# Minibinder changes at the interface with proteasome assembly chaperone 3

The target was proteasome assembly chaperone 3 from Nematostella vectensis.

Target sequence: MAAAIDGSLPVCRQSAALIDGVHTDFLASWYSDRILVLVTQFQKFGTLVSVTRDQPVARPDQAQGGTDSHTFTTKVLMGDDLPIWHVYGQQIFKAINGEDGCKPVLVAIALQNHSPEILKCILGQLESIRQVQTP

Starting binder: GKVQGFKWRGNEFFLYDDGTLIVRDPDGNIMEMIYDEERDELVLRSASRGARRLRRFVRRNYRTLRRLAKFNRDFYRPQ

The two are predicted to dock like this:
């Protein structure tokens, strides 16, 4: 971020939406070394997940480079370490960074329910937050 | 197809957009499974011979792994 005096590019963006009928708060804060993302339904932090993008790795199906090639290191820092949080983290990383961004992401997720539909809604909100301030 | 990879409880996981799940242990043994929507089950496609610890791991975590594969397949497909 350039040293913008008038706040033309704010550090923190917020929104709220009903997701599956539940009030959900969204926050994204861009720091020099990472992006903080909160997606919470109970004014709690819930599960805390760290996500970074890695080099490509060999796939077990022997098809090398058949997709976009990047993999992610995900770590559940707080909360139950369930594999679904790794999926949420990687998808949220992509949504908040966009196609070309690679800033590490720290994401807090506190949701009442989980489904692909809920995740898609979350991703849409985060993409909207990423694009709010167009020049 | 699209793939998502991560480590969980000492094993590597690879989730594919068609509902395929591959689990690889530290010794390189693999189990390849696919979510079968009609049966609502993970169906084994192939497995390394003699991978008893990996098979036990998958059995102990079956419900979690089935939900995960179904979740990932459904995420990439419109309903």
């Amino acid at each position: 971020m350039a040293a913008a005096i008038d706040g033309s590019l704010p550090v923190c963006r917020q929104s709220a939406a009903l997701i599956d009928g539940v009030h959900t708060d969204f926050l994204a804060s861009w720091y020099s070394d990472r992006i903080l993302v909160l997606v919470t339904q109970f004014q709690k932090f819930g599960t805390l997940v760290s996500v970074t993008r890695d080099q490509p790795v060999a796939r077990p199906d022997q098809a090398q480079g058949g997709t976009d090639s990047h993999t992610f290191t995900t770590k559940v820092l707080m909360g139950d370490d369930l594999p679904i949080w790794h999926v949420y983290g990687q998808q949220i990383f992509k949504a908040i960074n966009g196609e070309d961004g690679c800033k590490p992401v720290l994401v807090a997720i506190a949701l009442q329910n989980h489904s692909p539909e809920i995740l898609k809604c979350i991703l849409g909100q985060l993409e909207s937050i990423r694009q709010v301030q167009t020049p | 197809g699209k793939v998502q990879g991560f480590k969980w409880r000492g094993n590597e996981f690879f989730l594919y957009d068609d509902g395929t799940l591959i689990v690889r242990d530290p010794d390189g043994n693999i189990m390849e499974m696919i979510y079968d929507e009609e049966r609502d089950e993970l169906v084994l496609r192939s497995a390394s011979r003699g991978a008893r610890r990996l098979r036990r791991f998958v059995r102990r975590n079956y419900r979690t792994l089935r939900r995960l594969a179904k979740f990932n397949r459904d995420f990439y497909r419109p309903q």

All structures and all shifts in binding described here were computed, not measured.

## The N-terminal loop and first strand

Round 1 combined K2R, in the binder's N-terminal loop, with A47E, in its fifth strand, and was predicted to boost binding. Neither position held a steady contact before or after, and binder Val3, Phe14 and Ile22 let go of target Arg59 and Pro60, so the contacts did not explain the gain. Both changes entered the working design.

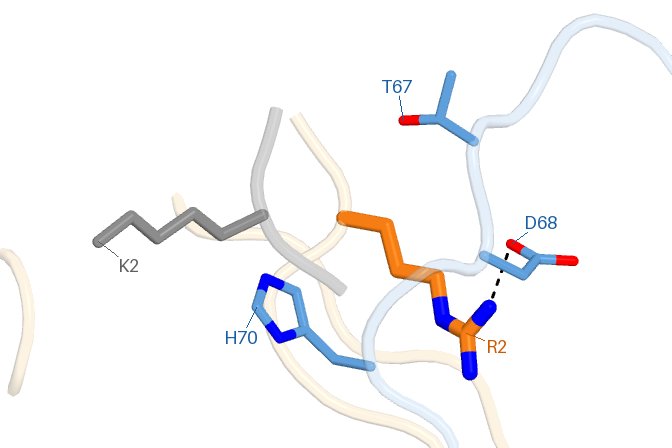
K2R near target Thr67, Asp68 and His70, with the old side chain gray, the new one orange and target residues blue. Each close-up shows one of several predicted models, with close polar atoms joined by dashes; the text counts only contacts that most of the models share.

Round 2 paired Q4Y with R77D and gave a large predicted loss. Binder Gln4 had rested against target Val87, and the backbone of Arg77, near the C-terminus, had hydrogen-bonded to target Lys120. The variant could not be placed reliably, leaving the roles of the bulkier ring and the charge reversal unresolved. It was discarded.

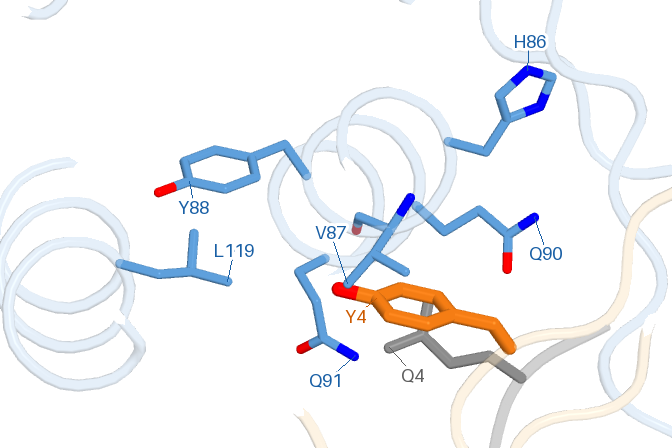
Q4Y, overlaid on the earlier pose, near target His86, Val87 and Gln90.

In round 3, F6M and R9K weakened predicted binding and were dropped. Phe6, in the binder's first strand, had covered target Pro83 and His86, whereas methionine reached only His86. Lys9 lacked Arg9's faint contact with target Asp81. A flat ring may suit the proline surface better than a flexible chain, though neither change was tested alone.

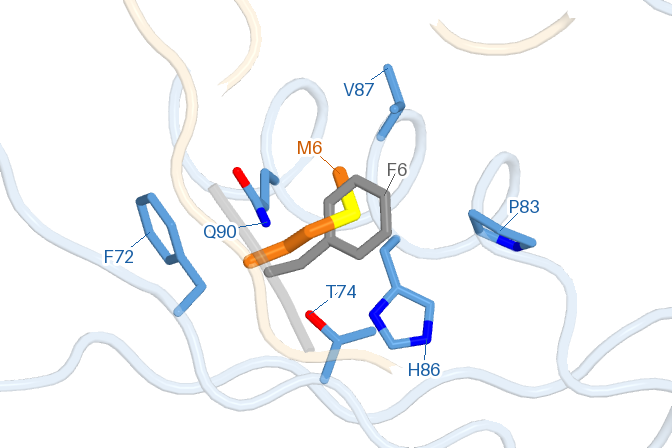
F6M near target Pro83, His86 and Val87.

Round 4 tried R2I and G5A, which were predicted to diminish binding. Binder Ile2 met target Arg59, while Ala5 touched target Thr71 and lacked Gly5's backbone hydrogen bond to target Gln90. The binder's sheet also regained contact with target Pro60, but the added packing brought no net benefit and neither change was kept.

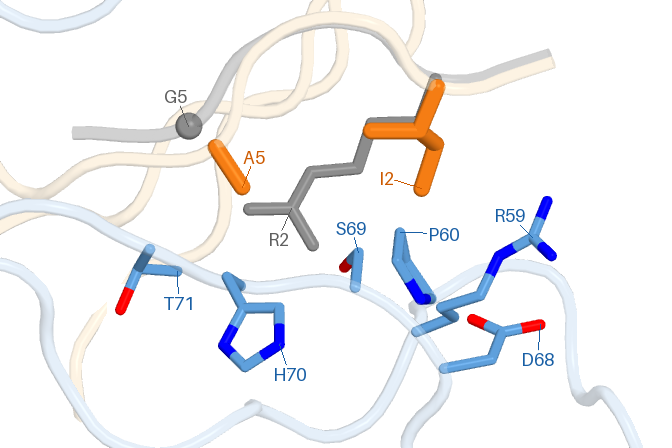
G5A and R2I near target Arg59, His70 and Thr71.

With Q4Y and R9M in round 5, predicted binding was far weaker, and the pair was rejected. No dependable pose emerged. Tyr4 was shared with round 2, suggesting that a large ring fits poorly near target Val87, although removing the binder's positive charge beside target Asp81 may also have mattered.

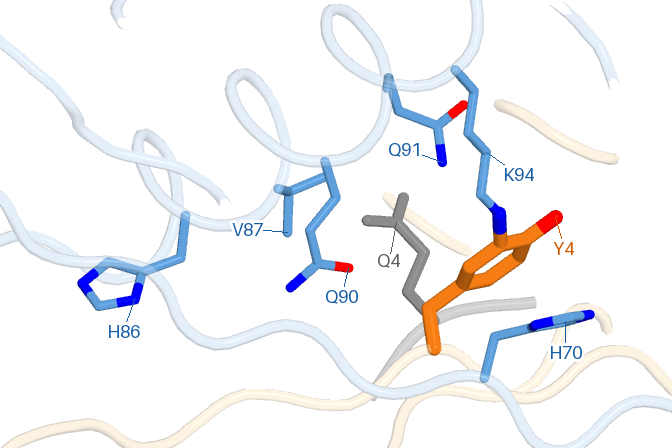
Q4Y near target Val87, Gln90 and Gln91.

## The binder helix and surrounding positions

Round 6 introduced F71I and F75L in the binder's helix, at a large predicted loss. Phe71 had lain against target Ile84, Tyr88, Ser115, Pro116 and Leu119. Phe75, a turn further on, had contacted target Gln91, Pro116, Leu119, Lys120 and Leu123. The smaller side chains probably could not fill this largely hydrophobic surface between target helices, but the variant's placement was too uncertain to confirm this. Both phenylalanines stayed.

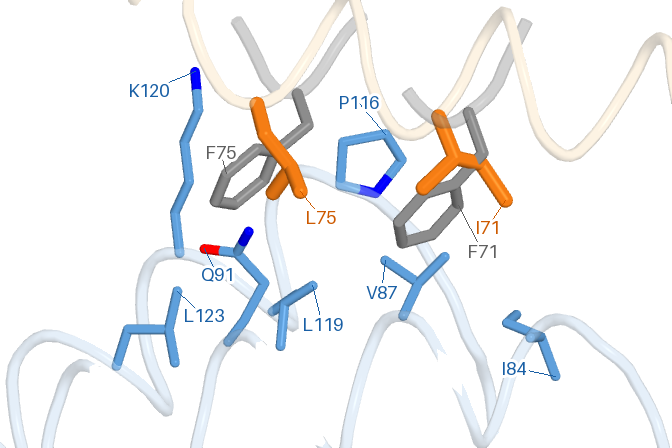
F71I and F75L near target Ile84, Pro116, Leu119 and Leu123.

In round 7, R2K and R77E were predicted to diminish binding. Binder position 2 still had no stable partner. Glu77 only grazed target Lys120, without the backbone hydrogen bond that Arg77 had made, so an opposite charge nearby did not secure an interaction. Despite new contacts elsewhere, including a backbone hydrogen bond between binder Gly5 and target Phe72, the working design stood.

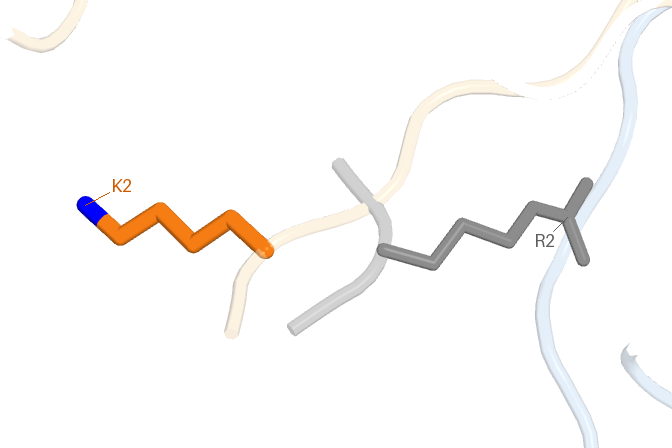
R2K, with the old binder overlaid on the new pose and no target residue close enough to draw.

Round 8 combined W8Y with F75L, and predicted binding was much weaker. Trp8, in the binder's first strand, had hydrogen-bonded to the backbone of target Asp81 and lain against Asp81 and Pro83. Tyrosine, which lacks the indole NH, touched target His86 instead. Binder Leu75 lost target Leu123 and the backbone hydrogen bond to target Lys120. Either site could have been responsible, and both changes were discarded.

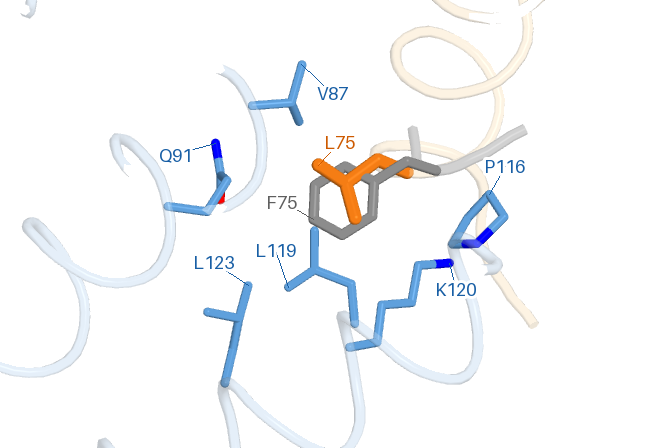
F75L near target Gln91, Leu119, Lys120 and Leu123.

F71L and F75A, in round 9, brought a large predicted loss and were not kept. The model found no reliable arrangement for the complex. Alanine removed nearly all of the side chain at binder position 75, presumably leaving target Pro116 and Leu119 poorly covered.

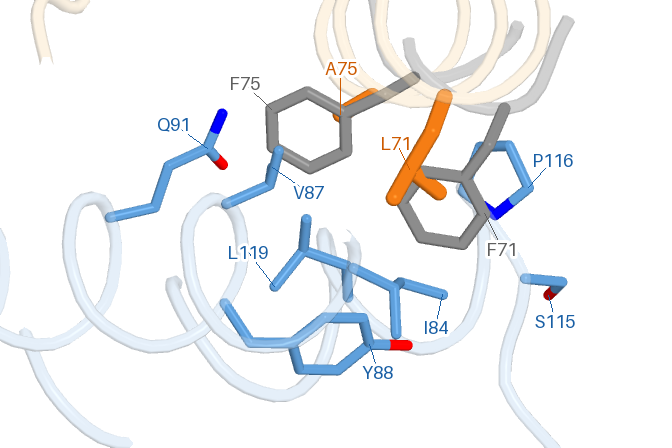
F71L and F75A near target Tyr88, Pro116 and Leu119.

Round 10 joined R24V to F75L and was predicted to diminish binding sharply. Position 24, in the binder's third strand, had no lasting target contact with either residue. Leu75 kept the hydrogen bond to target Lys120 this time but again missed target Leu123, and binder Leu68 separated from target Ile84. This pointed to lost packing, though an indirect effect of Val24 remained possible. The pair was dropped.

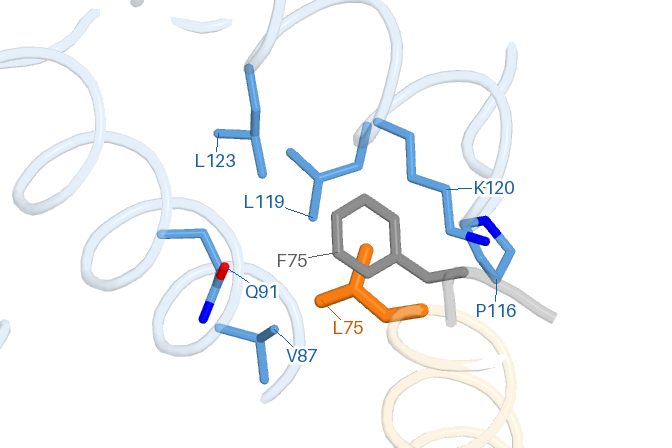
F75L near target Pro116, Lys120 and Leu123.

In round 11, T64Q and F71V, both in the binder's helix, made predicted binding far weaker. Thr64 had sat against target Pro83, and glutamine is longer, while valine offers much less surface than Phe71. With no trustworthy pose, their effects could not be separated, and neither was adopted.

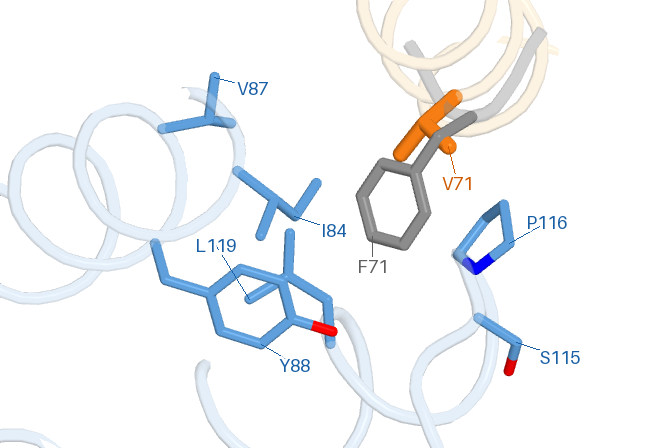
F71V near target Ile84, Tyr88 and Leu119.

Round 12 tested Q4T with F75L and gave a predicted loss. The binder shifted, with Thr4 touching target Gln90 where Gln4 had touched Val87. Leu75 lost target Lys120 and Leu123. New contacts from binder Gly5, Phe14 and Tyr16 may have made the loss milder than with the earlier Leu75 variants, but the working design was unchanged.

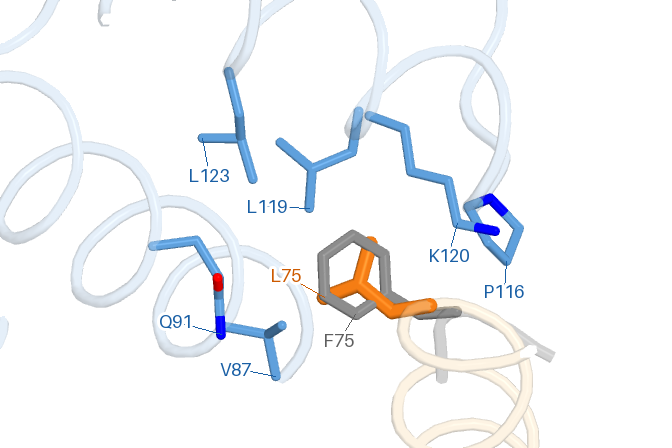
F75L near target Gln91, Pro116 and Leu119.

## The sheet face, N-terminal loop and helix

With R2F and I30T in round 13, predicted binding was stronger. Binder Phe2 lay against target Arg59, whose side chain can stack with an aromatic ring. Thr30, in the fourth strand, brushed target Pro60, where Ile30 had made no steady contact. Binder Phe14 and Tyr16 also engaged the target's Arg59–Asp61 stretch, while Leu68 left target Ile84. The broader coverage may explain the gain, and both changes were carried forward.

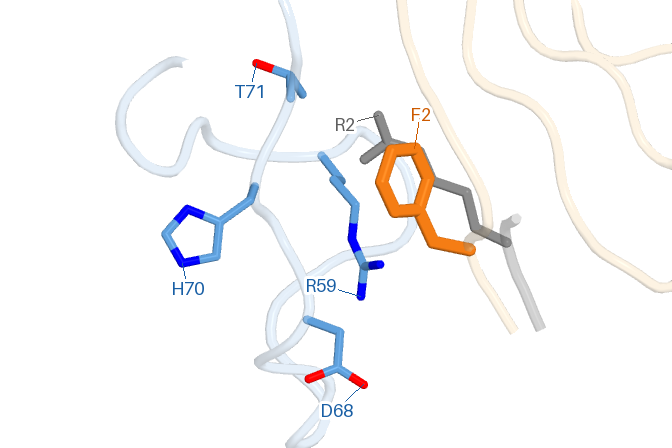
R2F near target Arg59, His70 and Thr71.

Round 14 paired Y16E with F71I for a large predicted loss, and no pose was well defined. Tyr16, in the binder's second strand, had contacted target Asp61, which a glutamate could repel. Ile71 again removed a ring from the hydrophobic patch. The variant was rejected.

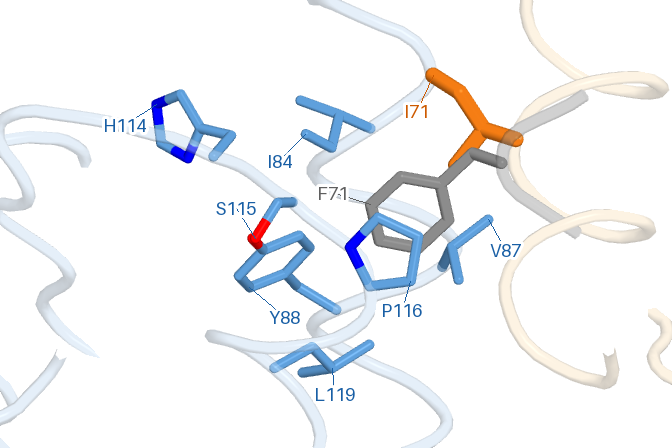
F71I near target Ile84, Tyr88 and Pro116.

In round 15, the loop changes G5P and R9K were predicted to diminish binding. Pro5 only skimmed target His70 and Gln90, and position 9 stayed out of steady contact. As the pose shifted, binder Gln4 left target Val87 for Phe72 and took over Gly5's backbone hydrogen bond to Gln90. Binder Phe2 lost target Arg59 and Val3 lost a backbone hydrogen bond to target Lys94, which may have outweighed the new contacts. The pair was not kept.

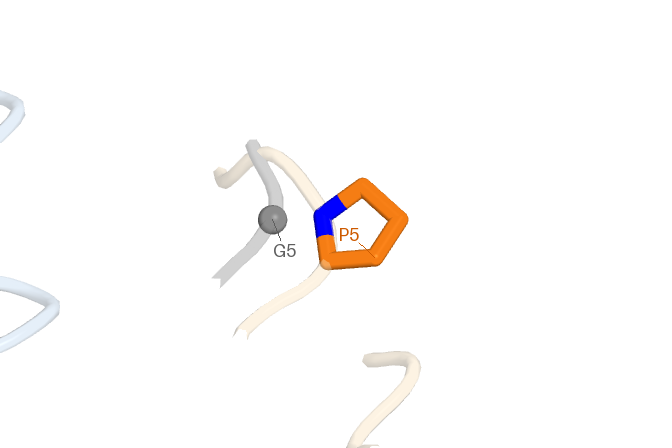
G5P, with no target residue close enough to draw.

F75Y and Y76H, in round 16, left predicted binding much weaker and were discarded. Binder Tyr75 retained target Pro116, Leu119 and Lys120 but lost Gln91 and Leu123, possibly because its hydroxyl suited the nonpolar site poorly. The shorter His76 did not reproduce Tyr76's hydrogen bond to target Gln91.

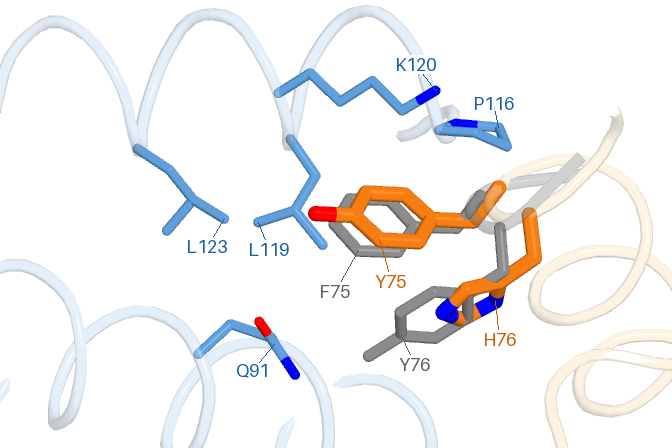
F75Y and Y76H near target Gln91, Leu119 and Leu123.

Round 17 combined F2Y with F71L, producing a large predicted loss, and was set aside. Binder Tyr2 added only a hydroxyl to the ring that had met target Arg59. Leu71 was the likelier cause, since this variant, like every other lacking Phe71, could not be positioned with confidence.

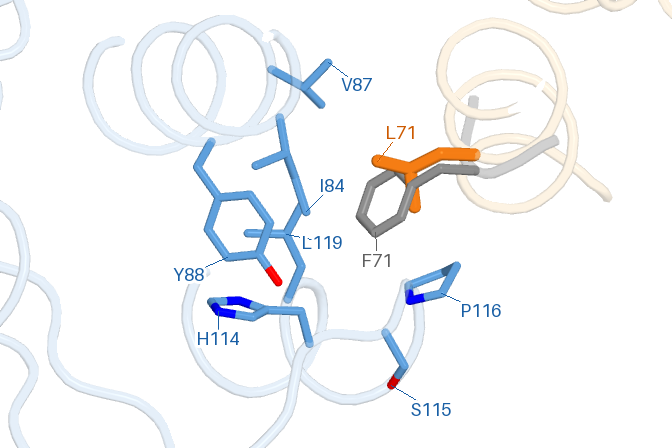
F71L near target Ile84, Tyr88 and Leu119.

Round 18 paired F2R with G5P and gave a predicted gain. Binder position 2 exchanged its contact with target Arg59 for a backbone hydrogen bond to target Lys94, replacing Val3's. Pro5 again only skimmed target His70 and Gln90. Binder Gly1 now hydrogen-bonded through its backbone to target Gln91, Val3 met target Val87, and Gln4 moved from Val87 and Gln91 to target Phe72. Proline restricts the backbone and may have favored this arrangement, but its different outcome in round 15 suggested that any benefit depended on the accompanying residues. Both changes were kept.

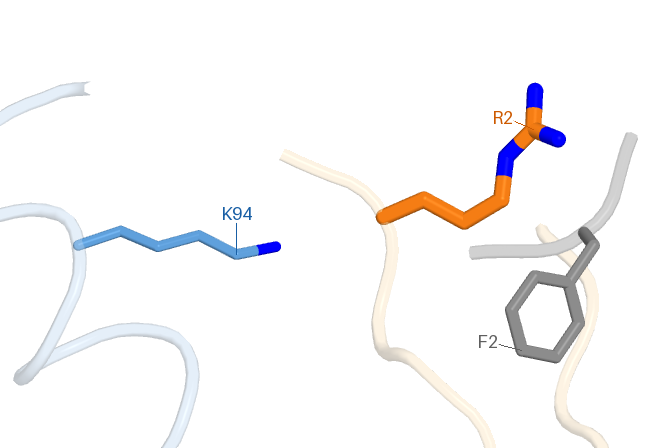
F2R near target Lys94, with the old binder overlaid on the new pose.

## What the interface favors

The round 18 design was the best overall. It differed from the start by K2R, G5P, I30T and A47E, with a confidently modelled interface and far stronger predicted binding.

Final binder: GRVQPFKWRGNEFFLYDDGTLIVRDPDGNTMEMIYDEERDELVLRSESRGARRLRRFVRRNYRTLRRLAKFNRDFYRPQ

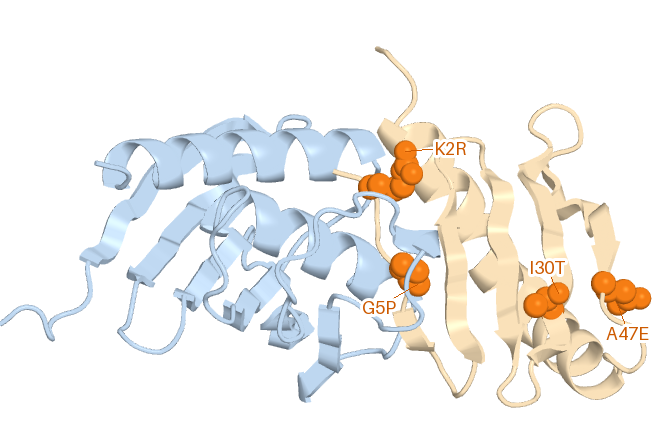
The final complex, with the target pale blue, the binder pale orange and side chains that differ from the start as orange spheres.

The predictions favored phenylalanine at binder positions 71 and 75, covering target Ile84, Val87, Tyr88, Pro116, Leu119 and Leu123. Every variant replacing either lost predicted binding, though always alongside another change. Binder Tyr76 supplied a hydrogen bond to target Gln91, and Asp74 bordered target Pro116. Around target Pro83, the favored binder side chains were aromatic Phe6 and Trp8, the latter bonded to the backbone of target Asp81, supported by compact Thr64 and hydrophobic Leu68.

In the binder's N-terminal loop, the predictions favored Arg2 together with Pro5, with Val3 and Gln4 against target Val87 and Phe72 and backbone hydrogen bonds to target Gln90, Gln91 and Lys94. Contact with the target's Arg59–Asp61 stretch appeared optional. On the evidence of paired changes, the predictions argued against tyrosine at binder position 4, acidic residues at 77, aliphatic side chains at 71 or 75, and tyrosine at 75.